Designing a Minibinder for RNA Polymerase Sigma70

The surface this binder covers is largely helical, with hydrophobic patches set among positively charged side chains. It belongs to an RNA polymerase sigma70 protein from Pseudomonadota, and the binder is a four-helix miniprotein of 94 residues. All structures and outcomes here are computed, so every statement about binding is a prediction from a modeled interface, not a measurement.

Target sequence: MRASEDQLRSWMIGGLGGHAADHAALLRALVPLLRAFYRRRMRAQDDAIEDLVQETLIAVHERRATYDRERPFTGWLYAIARYKMIDQFRRSGRLCPIEGLDEILVAEGFEDATGAFLDVERLLDTLPAKQARAIRATRIEGLSVAEAAVRDNIGESDVKVSVHRGLKALAQRIRNDFR

Starting binder: MDPEEKLEILEAFMPAFLDYVEHVFGVDLEEEEAELEAVDPFFEEAMREAESEEEKREVYREAKEYYVSLMADLAGDSEEARRLILLIIRLVFR

Co-folded model of the target and the binder:
Amino acid sequence: MRASEDQLRSWMIGGLGGHAADHAALLRALVPLLRAFYRRRMRAQDDAIEDLVQETLIAVHERRATYDRERPFTGWLYAIARYKMIDQFRRSGRLCPIEGLDEILVAEGFEDATGAFLDVERLLDTLPAKQARAIRATRIEGLSVAEAAVRDNIGESDVKVSVHRGLKALAQRIRNDFR
Amino acid sequence: MDPEEKLEILEAFMPAFLDYVEHVFGVDLEEEEAELEAVDPFFEEAMREAESEEEKREVYREAKEYYVSLMADLAGDSEEARRLILLIIRLVFR
């Protein structure tokens, strides 16, 4: 039976408090979780997965003081596990697990990427006009900051500020649509 | 945008992507939200500690690889979710 979030968190807190039995119970319980995490995401032989599990357990121990006890343990655990997985890909010379996504990016036109559920043009229309123009120019039309500045007869720093503020606002508008 | 600003924007889009996936696919992403809360400070600290522009670009490159990996994991085989990842990449990573 897989240990629950509450049980894992309890063992982690106990181990931080000096209870060696809790720390040992935690590390033992992590093995099946980490195996499952890596098997779902990697095509690798069993011995390579077991080696990565061991590396991750060492990292969990070494980084244990970075765990924020106000937050879920599995979030912290999986952040370590994902970082280790990407590091392993980097060391092996293998491409990032998103390689197929990169090929889709190259093959597909950008306009077709916006999908049915998210209308980025509608969201851009909700931004101040200066910000929407700067984002359209530099991120959708592909103009450099200098080119956008010339076209709109404004300073380059004004374009950069407008893009930065506009993108932060855009992220928030997307969240508002789905809250 | 410089690498610090790029990281800030990328981190802002991650909750937006999660909210989209939760809404569209009716799934609970509490664990992934917790993962973001754990990893965001790591990259922010690494960015603050970087001493050169090249080091800052490397921190951003590592963060990009991490966040795109998480988004791709959530998207699975969904063409629509992959299209949203493409949009985020174009808006943020250029």
């Amino acid at each position: 039976m897989r240990a629950s979030e509450d049980q894992l968190r309890s063992w982690m807190i106990g181990g931080l408090g000096g209870h060696a039995a809790d720390h040992a119970a935690l590390l033992r319980a992590l093995v099946p979780l980490l195996r499952a995490f890596y098997r779902r995401r990697m095509r690798a032989q069993d011995d390579a997965i077991e080696d990565l599990v061991q590396e991750t357990l060492i990292a969990v121990h070494e980084r244990r003081a970075t765990y924020d006890r106000e937050r879920p343990f599995t979030g912290w655990l999986y952040a370590i596990a994902r970082y280790k997985m990407i590091d392993q890909f980097r060391r092996s010379g293998r491409l990032c697990p998103i390689e197929g996504l990169d090929e889709i990016l190259v093959a597909e036109g950008f306009e077709d990427a916006t999908g049915a559920f998210l209308d980025v043009e509608r969201l851009l229309d909700t931004l101040p006009a200066k910000q929407a123009r700067a984002i359209r120019a530099t991120r959708i039309e592909g103009l450099s900051v200098a080119e956008a500045a010339v076209r709109d007869n404004i300073g380059e720093s004004d374009v950069k500020v407008s893009v930065h503020r506009g993108l932060k606002a855009l992220a928030q508008r997307i969240r508002n649509d789905f809250r | 945008m410089d690498p610090e600003e790029k990281l800030e924007i990328l981190e802002a889009f991650m909750p937006a992507f999660l909210d989209y996936v939760e809404h569209v696919f009716g799934v609970d992403l509490e664990e992934e939200e917790a993962e973001l809360e754990a990893v965001d400070p790591f990259f922010e600290e690494a960015m603050r500690e970087a001493e050169s522009e090249e080091e800052k670009r490397e921190v951003y490159r590592e963060a990009k690889e991490y966040y795109v990996s998480l988004m791709a994991d959530l998207a699975g085989d969904s063409e629509e979710a992959r299209r949203l990842i493409l949009l985020i990449i174009r808006l943020v990573f250029r």

Each design makes swaps in the binder and is compared with the running best, initially the starting sequence.

What happens on changing isoleucine 9 to phenylalanine and leucine 70 to lysine? Ile9, in the first helix, nestles against the target's His164, Leu167 and Lys168. Leu70, in the third, rests on target Arg82.

Result: The calculation strongly disfavors this design and cannot place it reliably on the target. The ring may be too bulky, or the lysine may repel Arg82; either swap could be responsible.

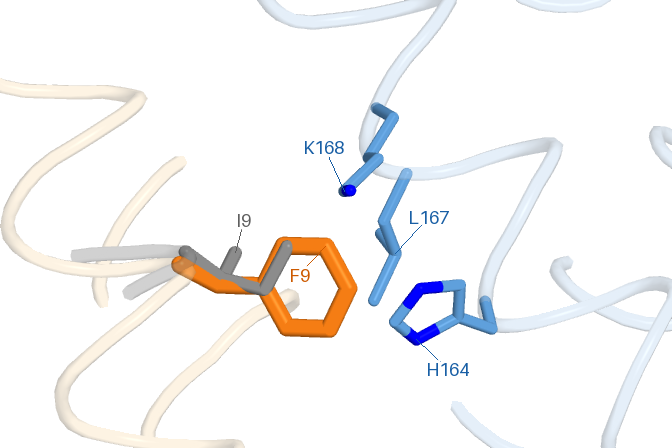
Isoleucine 9 to phenylalanine near target His164, Leu167 and Lys168, with the old side chain gray, the new one orange and target residues blue. Here and below, any dashes link polar atoms that lie close in one sampled model; the text counts only contacts that most of the models share.

How does the binder respond to arginine 61 to glutamate? This third-helix arginine has no consistent partner on the target.

Result: Predicted binding is essentially unchanged, and the swap is set aside. Glu61 also finds no partner, which probably explains why reversing the charge matters so little.

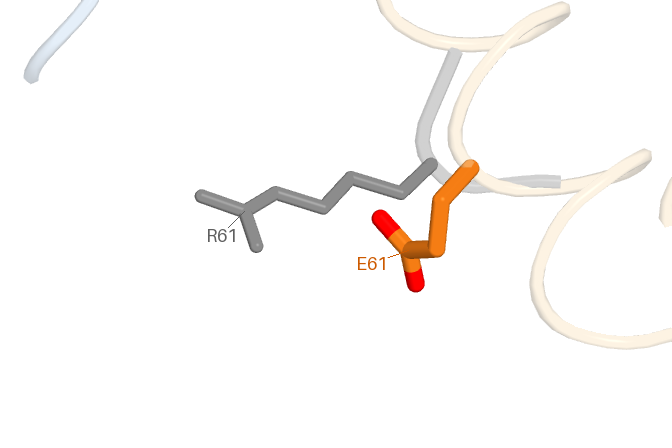
Arginine 61 to glutamate, with no target residue near enough to show.

What about glutamate 5 to arginine, in the first helix, where the glutamate leans on target His164?

Result: The model sees little difference, so the running best stays. Arg5 leans on the same histidine, suggesting that this contact does not depend on charge.

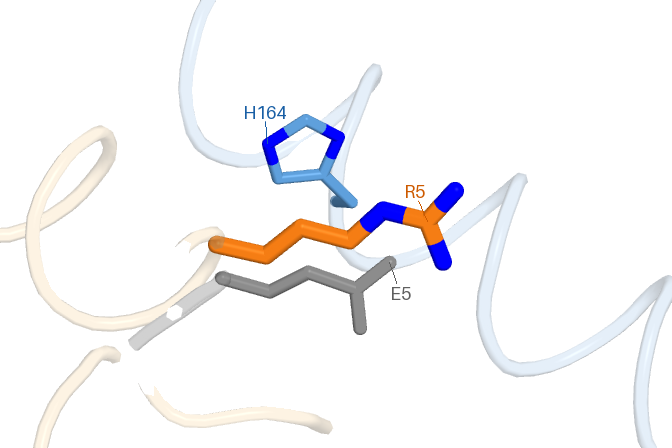
Glutamate 5 to arginine beside target His164.

What follows from phenylalanine 13 to isoleucine together with isoleucine 85 to proline? Phe13, in the first helix, covers the target's Leu167, Leu170, Ala171 and Ile174. Ile85, in the fourth, grazes target Leu101.

Result: The pair is expected to reduce affinity. Ile13 reaches only Ala171, and Pro85 makes no lasting contact. Poorer coverage of the hydrophobic patch is a plausible cause, but so is proline's tendency to disrupt a helix.

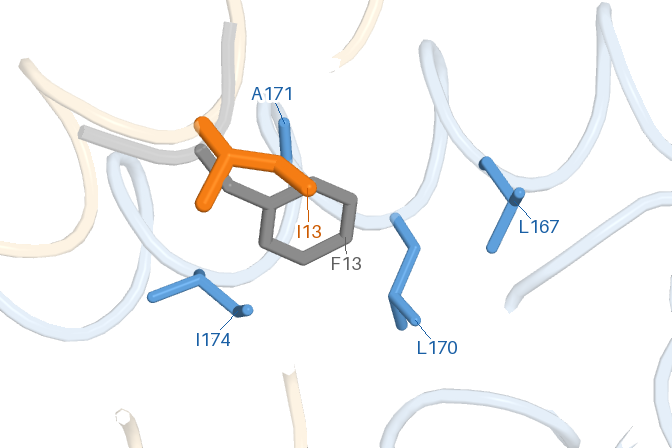
Phenylalanine 13 to isoleucine, with target Leu167, Leu170, Ala171 and Ile174.

What is the effect of tyrosine 60 to phenylalanine, which removes a hydroxyl from a third-helix residue with no regular target contact?

Result: This swap is predicted to boost binding, and the design becomes the running best. Phe60 stays off the interface, while binder Met1 gains contact with target Leu167, and binder Leu91 with target Arg139. The effect may be indirect; the local contacts do not explain it.

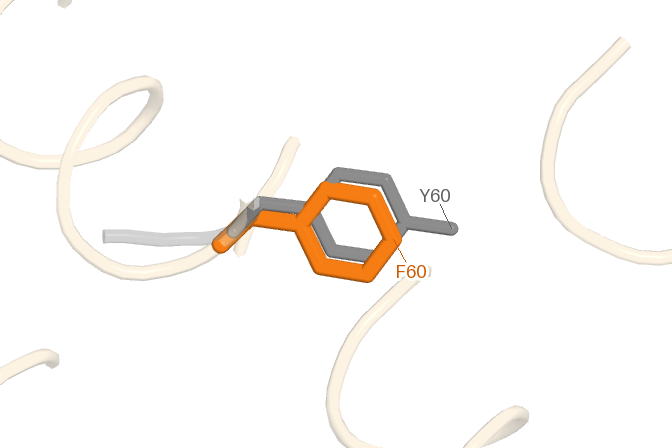
Tyrosine 60 to phenylalanine, with no target residue within drawing range.

With Phe60 in place, how do glutamate 5 to glutamine and arginine 90 to leucine fare? Glu5 touches target His164. The binder's Arg90, in the fourth helix, hydrogen-bonds to the backbone of target Arg139 and Ile140.

Result: By the model, this design is less likely to bind. Gln5 only brushes His164, and Leu90 lies against target Phe110, its side chain unable to form hydrogen bonds. Since position 5 tolerated arginine, the lost backbone bonds are the likelier cause, though neither swap is tested alone.

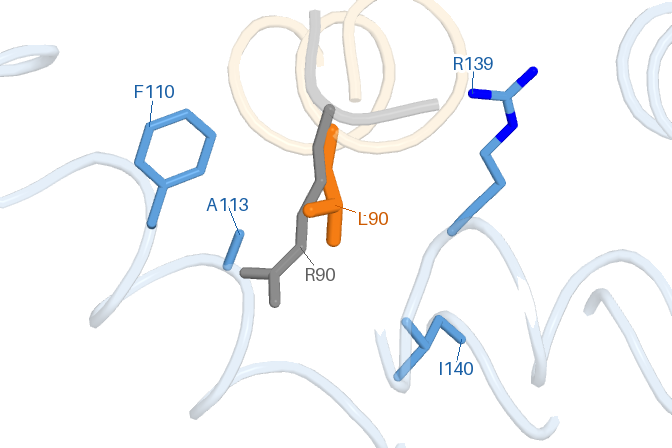
Arginine 90 to leucine, with target Phe110, Ala113, Arg139 and Ile140.

What does aspartate 73 to serine do? Asp73, in the third helix, forms salt bridges with the target's Arg41 and Arg82.

Result: The calculation disfavors it. Ser73 hydrogen-bonds to target Arg82, but the salt bridges are gone. A neutral hydroxyl seems a poor substitute for a negative charge between these arginines.

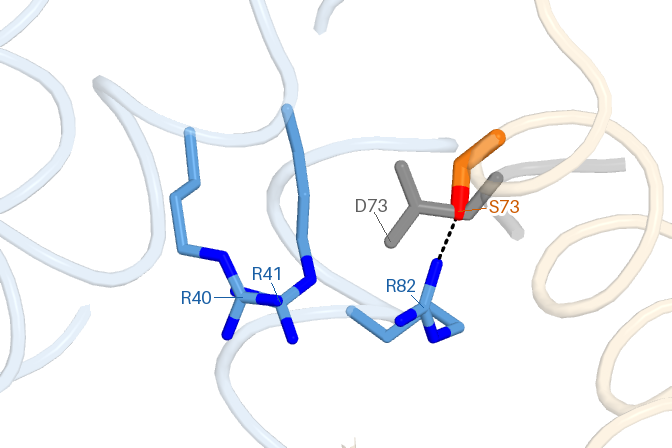
Aspartate 73 to serine, with target Arg40, Arg41 and Arg82.

What if isoleucine 9 to phenylalanine is paired with glutamate 35 to lysine? Ile9 sits against target His164, Leu167 and Lys168. Glu35, in the second helix, touches target Tyr78 and Ala79 and forms a salt bridge with target Arg82.

Result: Predicted binding falls sharply, and no dependable bound arrangement emerges. Both designs containing Phe9 behave this way, which casts suspicion on its bulk. Yet both also put a lysine where target Arg82 could repel it, so the cause remains open.

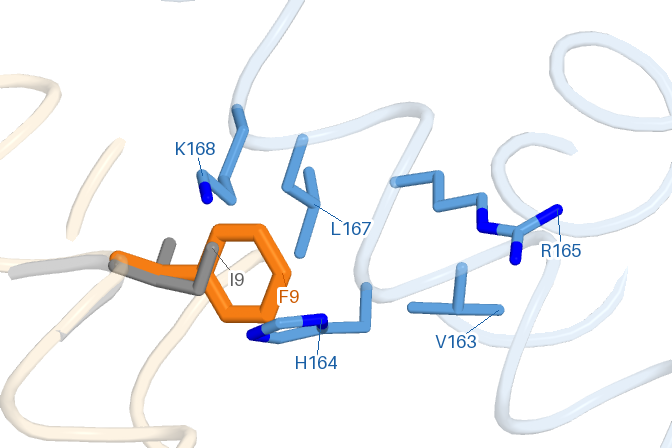
Isoleucine 9 to phenylalanine, overlaid on the earlier design's pose, with target Val163, His164, Arg165, Leu167 and Lys168.

How about tyrosine 66 to leucine with arginine 82 to lysine? Tyr66, in the third helix, spans the target's Ala79, Arg82, Tyr83 and Ile86. The binder's own Arg82, in the fourth, skims target Leu101 and Ile104.

Result: Together they are predicted to diminish binding. Lys82 settles against Leu101 and Ile104, while Leu66 loses Ala79 but keeps its other partners. Binder Glu80 and Arg83 also lose hydrogen bonds to the target backbone. The broad ring may fit better than leucine, but the swaps cannot be judged separately.

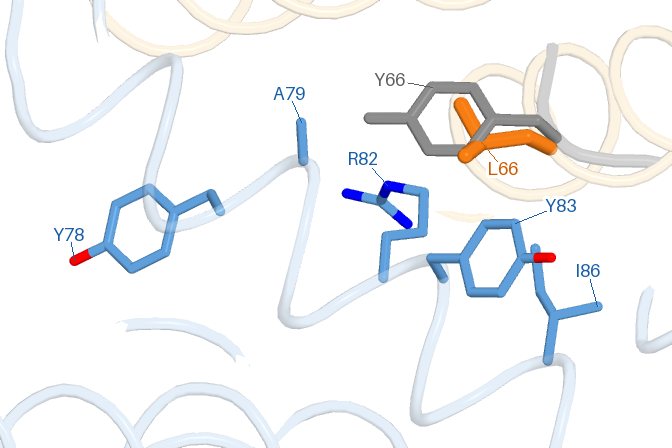
Tyrosine 66 to leucine, with target Tyr78, Ala79, Arg82, Tyr83 and Ile86.

What comes of alanine 16 to tryptophan and glutamate 80 to methionine? Ala16, in the first helix, touches target Ile174. Glu80, in the fourth, meets target Gly115 and hydrogen-bonds to the backbone of Ala116 and Phe117.

Result: This design is expected to reduce affinity greatly. Trp16 reaches target Asp119, Leu123, Ile174 and Phe178, but binder Asp19 loses its salt bridge to target Arg175, and binder Glu5 and Glu8 lose contacts too. Met80 just grazes Ala116. The large ring may displace the first helix, and losing Glu80's bonds may add to the cost.

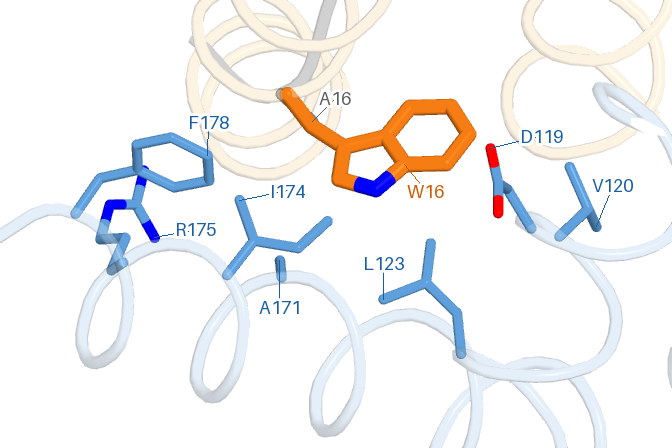
Alanine 16 to tryptophan, with target residues including Asp119, Leu123, Ile174 and Phe178.

What does arginine 61 to glutamate do in the running best, where Arg61 now lies near the like charge of target Arg90?

Result: The calculation is again indifferent, and the swap is dropped. Glu61 gains no stable partner, so any repulsion it relieves is probably minor.

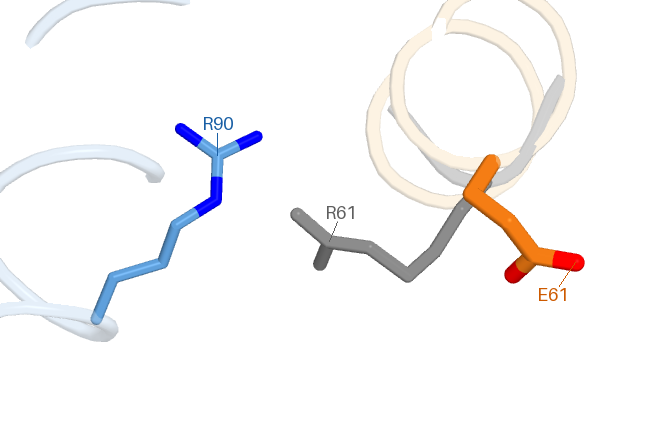
Arginine 61 to glutamate near target Arg90.

How does isoleucine 9 to valine play out, at the position facing target His164, Leu167 and Lys168?

Result: Expected affinity stays about level, and Ile9 is retained. Val9 touches only Leu167, suggesting that a compact hydrophobic side chain is enough here.

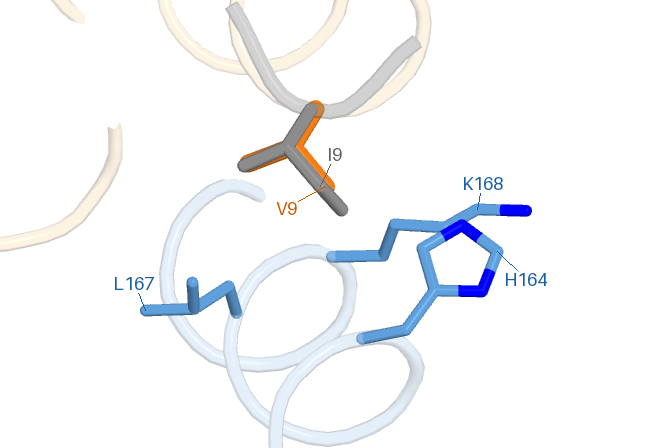
Isoleucine 9 to valine, with target His164, Leu167 and Lys168.

What about phenylalanine 13 to tyrosine with glutamate 65 to aspartate? Phe13 covers target Leu167, Leu170, Ala171 and Ile174, and Glu65, in the third helix, forms a salt bridge with target Arg90.

Result: The design is about as likely to bind as before, by the model, and neither swap is kept. Tyr13 loses Leu170 but hydrogen-bonds to the backbone of Leu167, and Asp65 preserves the salt bridge. Keeping the ring and the charge appears sufficient.

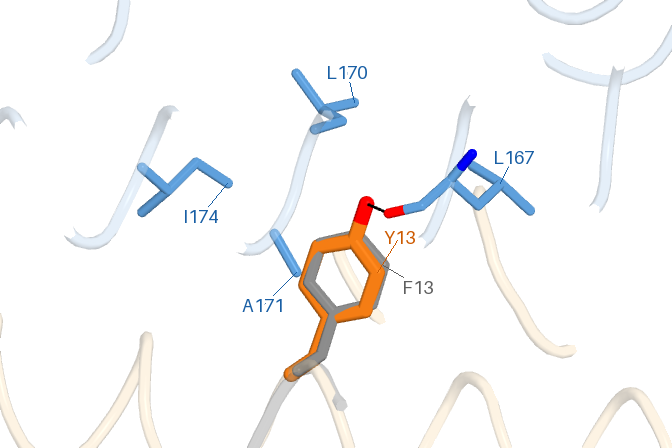
Phenylalanine 13 to tyrosine, with target Leu167, Leu170, Ala171 and Ile174.

What happens with valine 39 to methionine, where the second-helix valine only just reaches target Ala79?

Result: Predicted binding hardly moves, so Val39 stays. Met39 rests against target Ala79 and Tyr83, and binder Glu30 and Glu31 gain contacts, but binder Glu80 loses its bonds to the target backbone. The gains and losses may cancel.

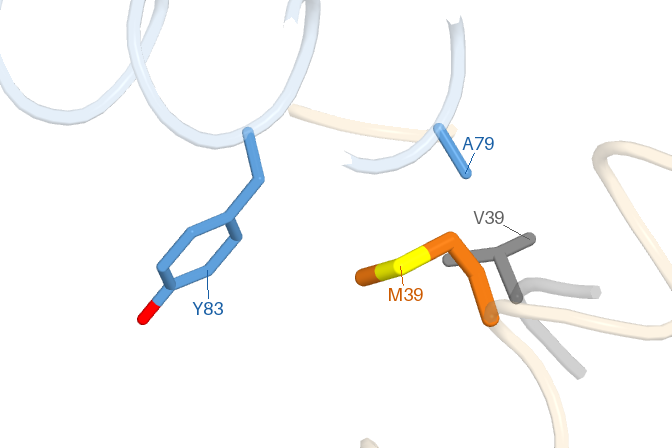
Valine 39 to methionine, with target Ala79 and Tyr83.

What do alanine 46 to lysine and serine 69 to phenylalanine do together? Ala46, in the second helix, has no consistent target partner. Ser69, in the third, hydrogen-bonds to target Arg82 and touches Ile86.

Result: The pair is expected to enhance affinity and becomes the running best. Lys46 hydrogen-bonds to target Tyr83, and Phe69 lies among target Arg82, Met85, Ile86, Pro97 and Ile98. Filling this mostly hydrophobic site plausibly outweighs the hydrogen bonds lost by Ser69 and binder Glu80, though the credit cannot be divided between the swaps.

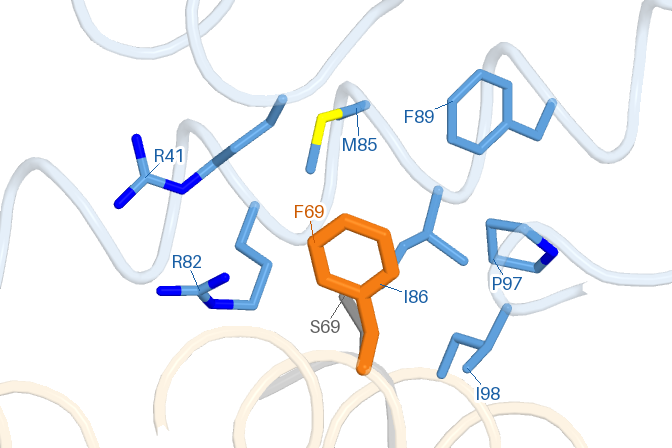
Serine 69 to phenylalanine, with target residues including Arg82, Met85, Ile86, Pro97 and Ile98.

This last design is the best overall. It carries Lys46, Phe60 and Phe69, has a confidently modeled interface, and is favored over the start by the calculation.

Final binder: MDPEEKLEILEAFMPAFLDYVEHVFGVDLEEEEAELEAVDPFFEEKMREAESEEEKREVFREAKEYYVFLMADLAGDSEEARRLILLIIRLVFR

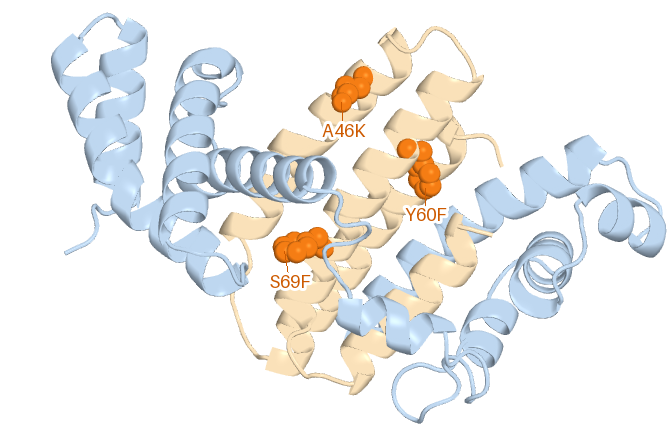
The final complex, with the target pale blue, the binder pale orange and side chains that differ from the start as orange spheres.

What does this target want from a binder? Along the target helix running from His164 to Phe178, the predictions favor a compact hydrophobic residue at binder position 9, an aromatic ring at 13 and probably a small residue at 16. Near target Tyr83 and Ile86, they favor aromatic rings at 66 and 69 with lysine at 46, although these were changed only in paired swaps. They also favor Phe60, away from the interface.

Among polar contacts, the clearest predicted preference is for Asp73 between target Arg41 and Arg82. The favored designs also keep acidic residues at binder positions 35 and 65, facing target arginines, and an arginine at 90 to bond with the backbone of target Arg139 and Ile140. Charge at 5 and 61 seems to matter little. With the caution that paired swaps require, the predictions suggest avoiding bulky rings at 9 and 16, lysines facing target Arg82, and proline within the fourth helix.